Client: My target is a Lactobacillus DNA-packaging protein: MSIDDLKTKVDDVALRRAQDFFKLPPGVDESIVKMDILAARRKIMGEVGEDLDSFYDDNPIFQAAVLLDAYTHYNNRDKDSTAMIFEHPAYKNDINALKDDYRVMLELYGPDVGNDDG

My starting antibody Fv is: VH: EVKLVESGGGLVKPGGSLKLSCAASGFSINSGLTSWVRQTPEKRLEWVVSINPDGRTHYLDSVKGRFTVSRDNARNILYLQMTSLRSEDTAMYFCARRGLFKGPSPYESDVWGAGTSVTVSS VL: DVLMTQTPLSLPVSLGDQASISCRSSQTLQLSSGLSSLDWFLQKPGQSPKLLIYKVSNRFSGVPDRFSGSGSGTDFTLKISRVEAEDLGVYYCFQQILIPLTFGGGTKLEIK

Predicted starting complex, target first:
């Protein structure tokens, strides 16, 4: 999936995975769960990087981080204090691991405004 | 059809120069990570240099300063300018390409040419 | 530099046998996420290397399911469940996590 697809589309697999993680029956709160998934993806990709479209494909650390962030928003949407989600150790470790991996891939593959040597 | 075709190899004396070409068909040379990889007479594979679409390069230390990678996007050709050639540069030189993370997975678009032979001998 | 050590150097087989090839790296190929990245290539006589397996266990397009890859960190294995004549050649492992990019020394799969 492209970065734009990840920002705008939640397929049935991603939705079902989130509903399972949230322990929701099929069909329950689908619109809200999709919104939370999209918000989590945008937040995480904005923090990690958006120059490598397929970097997030089949990435279990990204999937885990998305689930953690989306679940926090789903459970806490009516609460006044959401700052505690940024202190979750598993989420923080996942974000740092994604950043490290992203930098490795960006060094070899990543786009930069470079010269044409033609 | 997706294809890479190398040319420009030959016999050269130590200290000499050669310029290798790699013509790409079926995709833009600027659409992926393109590399030169060489195979020694002992069949050891050795990565030489890579260039990405924005022009960032990484060279094997033993060729740095002697080899220069470049490309002509209009003609869809990758080049390797080799100078100060040594006997240890004797190898079959392959051109190879992988896609980028922008778009399809880079691993699902791996393409190699058939190679061009370089012999550095007195 | 990452040294990639393959064993065995030569692997004689009969057609239909299972084959197993090992690749060991001198440094971890595990990314900070815990994912490992290692590729396998096959070079048939007179040909260029062709990708078989990427990111440890993913078969490249058109590669038969008798090929499977496994491993993590520094230890990786390529298995061929039933060797066919078209599988003969030299197998190389390859890493691109660390620059310079490095190949293993090769394993020749040949008829007994």
């Amino acid at each position: 999936m492209s970065i734009d697809d990840l920002k705008t589309k939640v397929d049935d697999v991603a939705l079902r995975r989130a509903q399972d993680f949230f322990k929701l029956p099929p069909g329950v709160d689908e619109s809200i769960v999709k919104m939370d998934i999209l918000a989590a993806r945008r937040k995480i990709m904005g923090e990690v990087g958006e120059d490598l479209d397929s970097f997030y494909d089949d990435n279990p650390i990204f999937q885990a981080a998305v689930l953690l962030d989306a679940y926090t928003h789903y459970n806490n949407r009516d609460k006044d204090s959401t700052a505690m989600i940024f202190e979750h150790p598993a989420y923080k470790n996942d974000i740092n691991a994604l950043k490290d991996d992203y930098r490795v891939m960006l060094e070899l593959y990543g786009p930069d405004v470079g010269n044409d040597d033609g | 059809e997706v294809k890479l075709v190398e040319s420009g190899g030959g016999l050269v004396k130590p200290g000499g120069s050669l310029k290798l070409s790699c013509a790409a068909s079926g995709f833009s040379i600027n659409s992926g990570l393109t590399s030169w990889v060489r195979q020694t007479p002992e069949k050891r594979l050795e990565w030489v240099v890579s260039i990405n679409p924005d022009g960032r390069t990484h060279y094997l230390d033993s060729v740095k300063g002697r080899f220069t990678v470049s490309r002509d996007n209009a003609r869809n050709i990758l080049y390797l300018q080799m100078t100060s050639l040594r006997s240890e540069d004797t190898a079959m030189y392959f051109c190879a390409r992988r896609g980028l993370f922008k778009g399809p997975s880079p691993y699902e678009s791996d393409v190699w040419g058939a190679g061009t032979s370089v012999t550095v001998s007195s | 530099d990452v040294l990639m050590t393959q064993t065995p150097l030569s692997l004689p087989v009969s057609l239909g046998d299972q084959a197993s090839i090992s690749c060991r790296s001198s440094q971890t190929l595990q990314l900070s996420s815990g994912l490992s990245s290692l590729d396998w290539f096959l070079q048939k006589p007179g040909q260029s290397p062709k990708l078989l397996i990427y990111k440890v266990s993913n078969r490249f397009s058109g590669v038969p399911d008798r090929f499977s890859g496994s491993g993590s960190g520094t230890d990786f294995t390529l298995k061929i469940s039933r060797v066919e004549a078209e599988d003969l050649g030299v197998y190389y492992c390859f890493q691109q996590i660390l620059i310079p990019l490095t190949f293993g020394g090769g394993t020749k799969l040949e008829i007994k």

Where is the site?

Consultant: It centres on the helical stretch from A97 to Y109 and nearby loops. Binder residues carry HC or LC for heavy or light chain, numbered sequentially along each; unlabelled residues are the target's. All structures and binding changes here are computed, not measured. Each round builds on the best design so far, the parent.

Client: HC N52 hydrogen-bonds to G110's backbone, LC L31 touches D101 and M105, and LC L101 touches L108. Does HC N52R/LC L31V/LC L101G destabilize the association?

Consultant: Yes, predicted association is far less stable. No reliable pose emerges. Shrinking both leucines may sacrifice hydrophobic contact, but the swaps can't be separated.

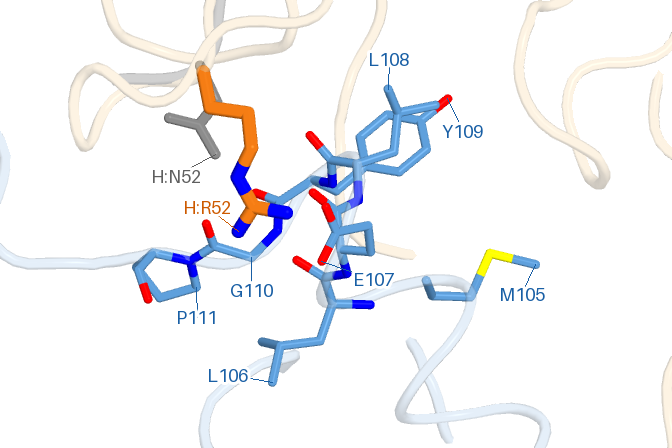
HC N52R near E107 through P111, with the old side chain gray, the new orange and the target blue. Dashes in these pictures mark polar contacts in a single prediction; the text follows the consensus of the predictions, so the two can differ.

Client: HC S50 grazes L108, LC L101 rests on it, and HC F101 contacts L52, D53, F55, M105 and Y109. Is HC S50R/HC F101L/LC L101R an upgrade?

Consultant: No, it's a predicted downgrade, with uncertain placement. Arginines beside nonpolar L108 are plausible culprits.

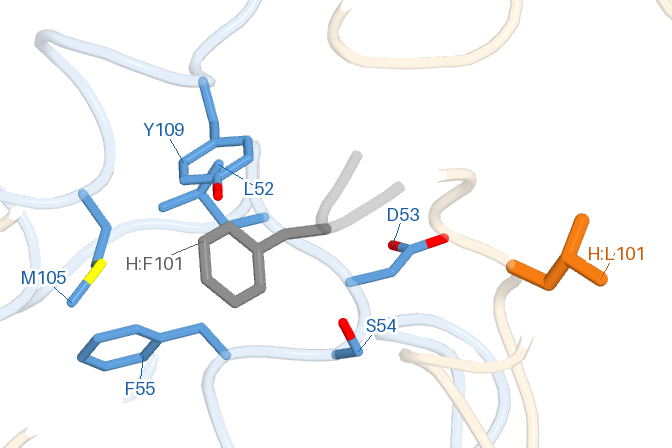
HC F101L with L52, F55, M105 and Y109.

Client: HC N52 bonds to G110; LC S32 touches A97 and bonds to D100 and D101. Would ordering HC N52L/LC S32N give me a better binder?

Consultant: Yes, a better predicted binder, and the new parent. The pose shifts: HC L52 lies against Y109, while LC N32 hydrogen-bonds to D101 and A97's backbone. Either the nonpolar cover or the amide's longer reach could help.

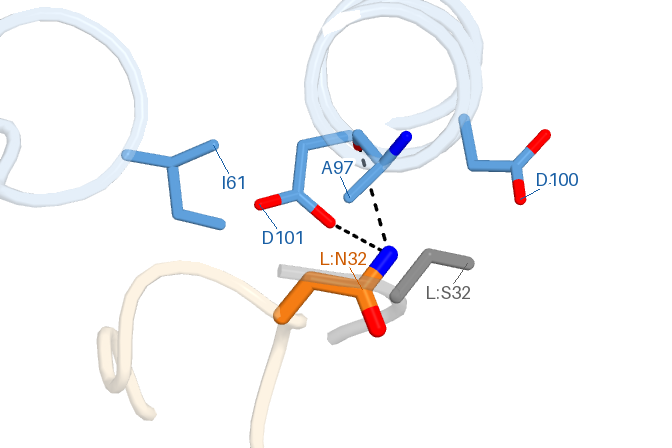
LC S32N with A97, D100 and D101.

Client: LC L31 meets D101, V104 and M105; LC I99 meets E107 and L108. Is it correct that LC L31E/I99W outperforms the parent?

Consultant: Incorrect; it's predicted to underperform badly, without a trustworthy pose. Glutamate may repel D101, and tryptophan may be too bulky.

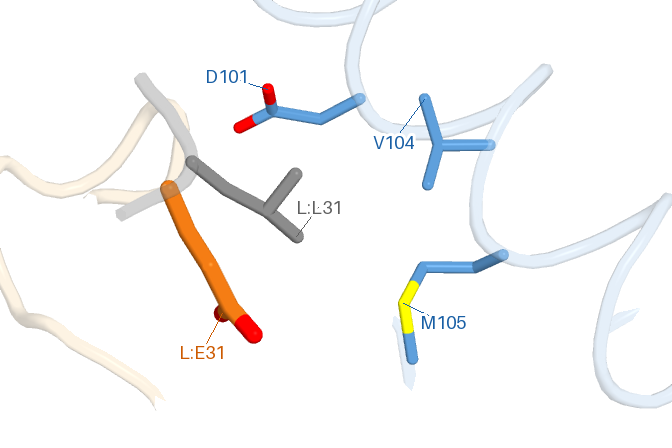
LC L31E with D101, V104 and M105.

Client: HC P53 touches V113, LC N32 bonds to A97 and D101, and LC I99 contacts E107 and L108. Is binding diminished in HC P53I/LC N32L/LC I99F?

Consultant: Yes, greatly, in the prediction. The pose is unresolved, though leucine lacks asparagine's hydrogen-bonding amide, which could contribute.

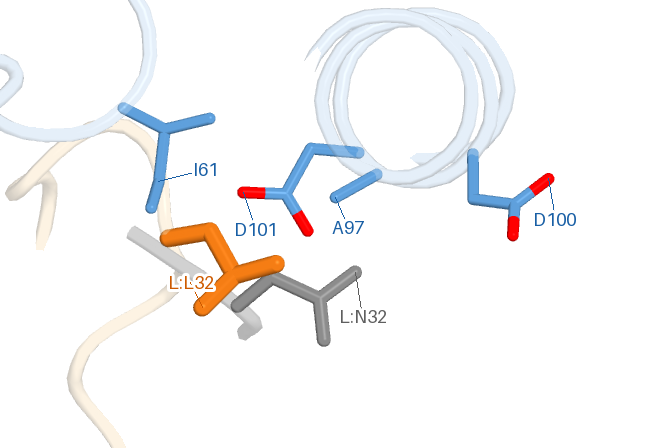
LC N32L with A97, D100 and D101.

Client: HC P53 sits against V113, HC D54 against P111, and LC N32 against A97 and D101. True or false: HC P53A/HC D54E/LC N32S weakens binding.

Consultant: True, expected binding is much weaker, with no dependable pose. Losing proline may loosen CDR-H2, or serine may reach its partners poorly.

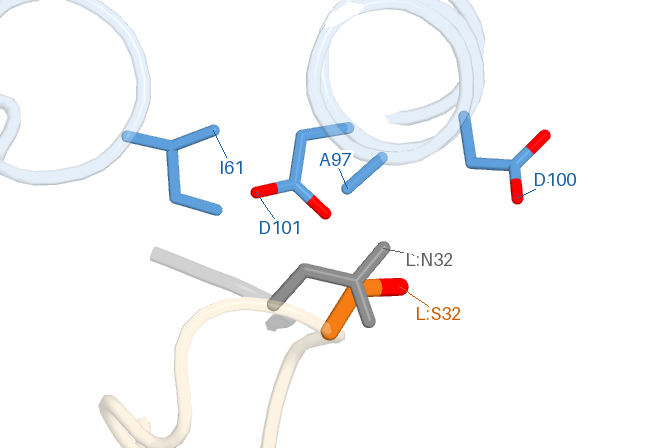
LC N32S with I61, A97, D100 and D101.

Client: HC K102, in CDR-H3, touches G114. Does HC K102I make the association less stable?

Consultant: No, modelled association becomes more stable, so this becomes the parent. In a shifted pose, the isoleucine nestles against L52 and M105, and HC R56 gains backbone bonds to E107 and G110. That greasy patch probably suits isoleucine better than charged lysine.

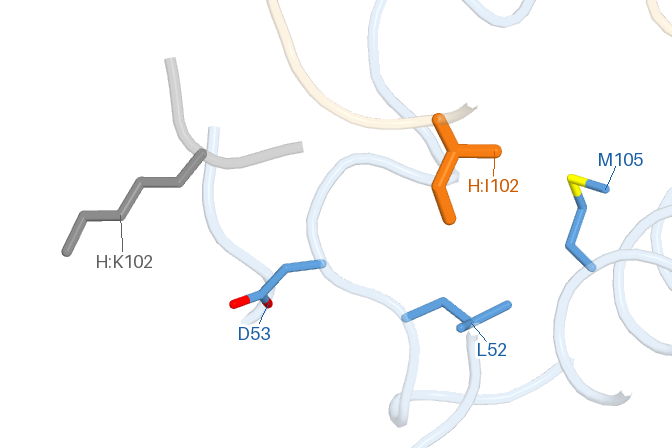
HC K102I with L52, D53 and M105.

Client: LC N32 still bonds to A97 and D101. Is LC N32S alone an upgrade?

Consultant: No, it's a steep predicted downgrade, with no settled pose. The starting design accommodated serine, but this parent apparently depends on asparagine's reach and amide.

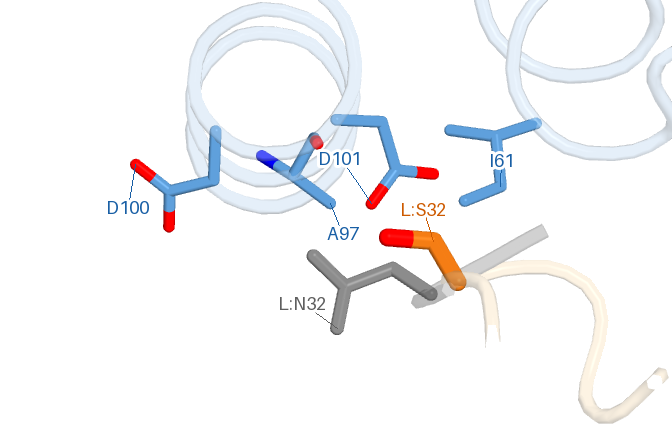
LC N32S with A97, D100 and D101.

Client: Next door in CDR-L1, LC S33 bonds to D101 through its own backbone. Would ordering LC S33N get me a better binder?

Consultant: No, a far worse one, computationally. Its placement is unclear; a larger side chain may disturb the loop's approach to D101.

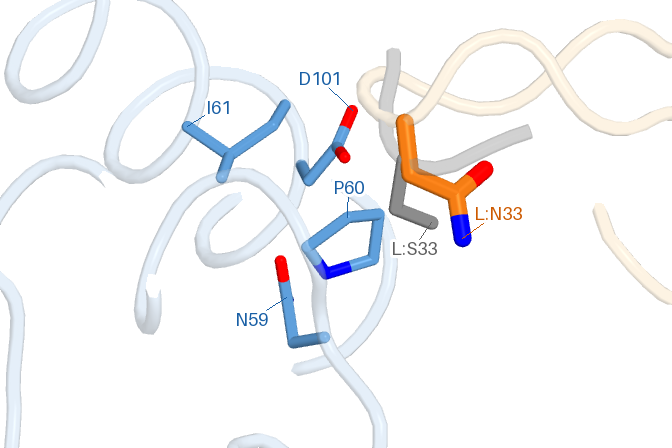
LC S33N with N59, P60, I61 and D101.

Client: At that same serine, bonded to D101, is it correct that LC S33Y outperforms the parent?

Consultant: Incorrect; it falls far short in the prediction, again without a credible pose. Both replacements are bigger than serine, suggesting limited room.

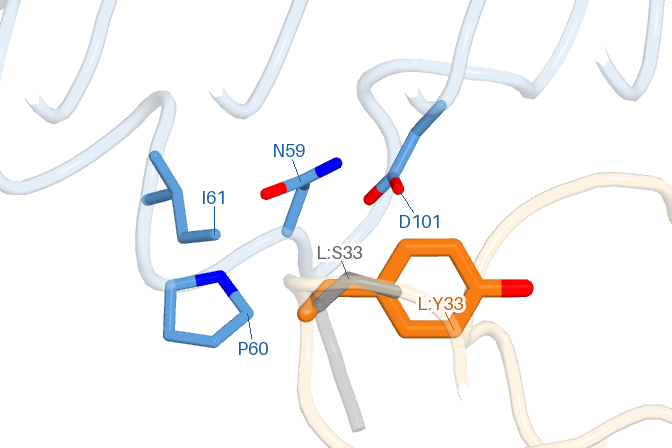
LC S33Y with N59, P60, I61 and D101.

Client: HC D54 skims G110, P111 and D112; LC L31 covers D101, V104 and M105. Is binding diminished in HC D54G/LC L31D?

Consultant: Yes, predicted binding drops sharply, and the pose is undetermined. Aspartate would put negative charge beside D101 and remove hydrophobic cover, though the glycine may also matter.

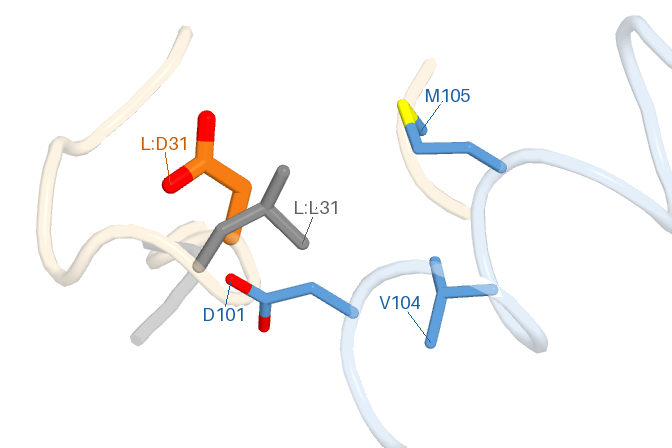
LC L31D with D101, V104 and M105.

Client: HC R56 touches D112 and bonds to the backbone of L106, E107 and G110. LC N32 holds A97 and D101, and LC L101 brushes L108. True or false: HC R56L/LC N32Y/LC L101N weakens binding.

Consultant: True, it's predicted to be far weaker, with no convincing pose. Leucine can't replace arginine's hydrogen bonds, and tyrosine may crowd A97.

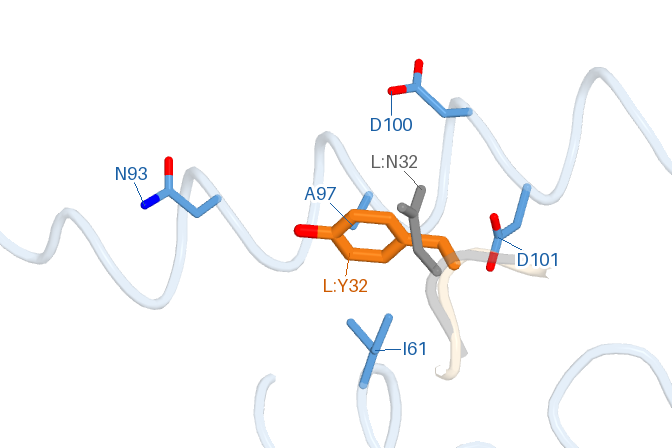
LC N32Y with N93, A97, D100 and D101.

Client: HC F101 contacts M105 and Y109, while LC I97 contacts V104 and M105. Does HC F101L/LC I97L destabilize the association?

Consultant: No, computed stability rises, and both swaps carry forward. HC L101 keeps those partners and adds a backbone bond to Y109; LC L97 retains V104. The smaller HC residue may let its loop settle closer, though neither swap is isolated. Its earlier loss came alongside arginines, in another parent.

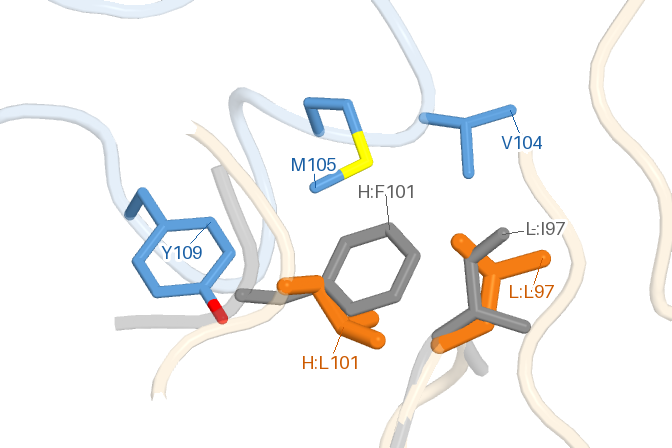
HC F101L/LC I97L with V104, M105 and Y109.

Client: LC L31 lies on D101, V104 and M105, LC L97 on V104, and LC I99 on L108. Is LC L31P/L97N/I99P an upgrade?

Consultant: No, it's a large predicted downgrade, and no pose is secure. Prolines may distort the loops, while asparagine is a poor match for V104.

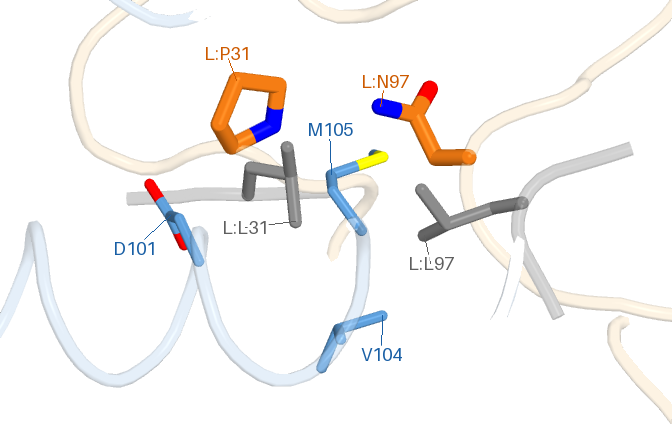
LC L31P/L97N with D101, V104 and M105.

Client: HC L33, HC G55 and HC T57 have no consistent target contact. Would ordering HC L33Y/G55N/T57R give me a better binder?

Consultant: Yes, a better predicted binder, and all three swaps stay. The new residues make no lasting contact either, so contacts don't explain the gain.

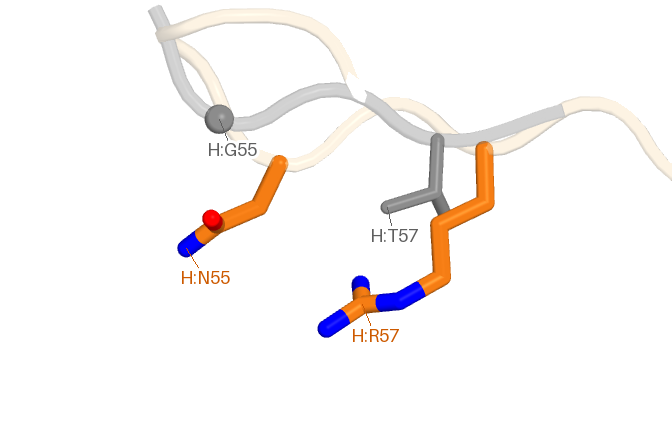
HC G55N/T57R, with no target residue close enough to draw.

Client: Which design comes out best overall?

Consultant: That last one, carrying HC L33Y/N52L/G55N/T57R/F101L/K102I and LC S32N/I97L. Its predicted binding is far better than the start's, with a confidently modelled interface: VH: EVKLVESGGGLVKPGGSLKLSCAASGFSINSGYTSWVRQTPEKRLEWVVSILPDNRRHYLDSVKGRFTVSRDNARNILYLQMTSLRSEDTAMYFCARRGLLIGPSPYESDVWGAGTSVTVSS VL: DVLMTQTPLSLPVSLGDQASISCRSSQTLQLNSGLSSLDWFLQKPGQSPKLLIYKVSNRFSGVPDRFSGSGSGTDFTLKISRVEAEDLGVYYCFQQLLIPLTFGGGTKLEIK

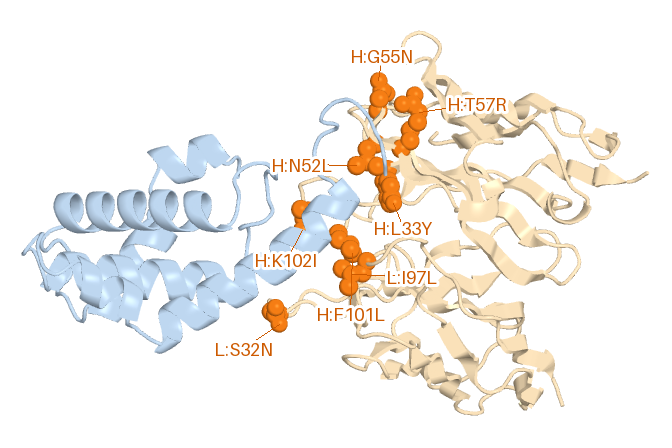
The final complex, with target pale blue, binder pale orange and changed side chains as orange spheres.

Client: So what does this target want?

Consultant: The predictions favor aliphatic side chains over its hydrophobic face. HC L52, HC L100, HC L101 and HC I102 surround Y109, with the isoleucine also reaching F55 and M105. LC L31 covers V104 and M105, LC L97 meets V104, and LC I99 meets L108.

Around that face, they favor hydrogen bonds: LC N32's amide at A97 and D101, small LC S33 with its backbone at D101, HC R56 at the backbone of E107 and G110, and HC H58 at L108's backbone.

They disfavor returning LC N32 to serine or enlarging LC S33. Acids at LC L31, aromatics at LC I99, arginines beside L108 and prolines in these LC loops also look risky, although that evidence comes only from combined swaps.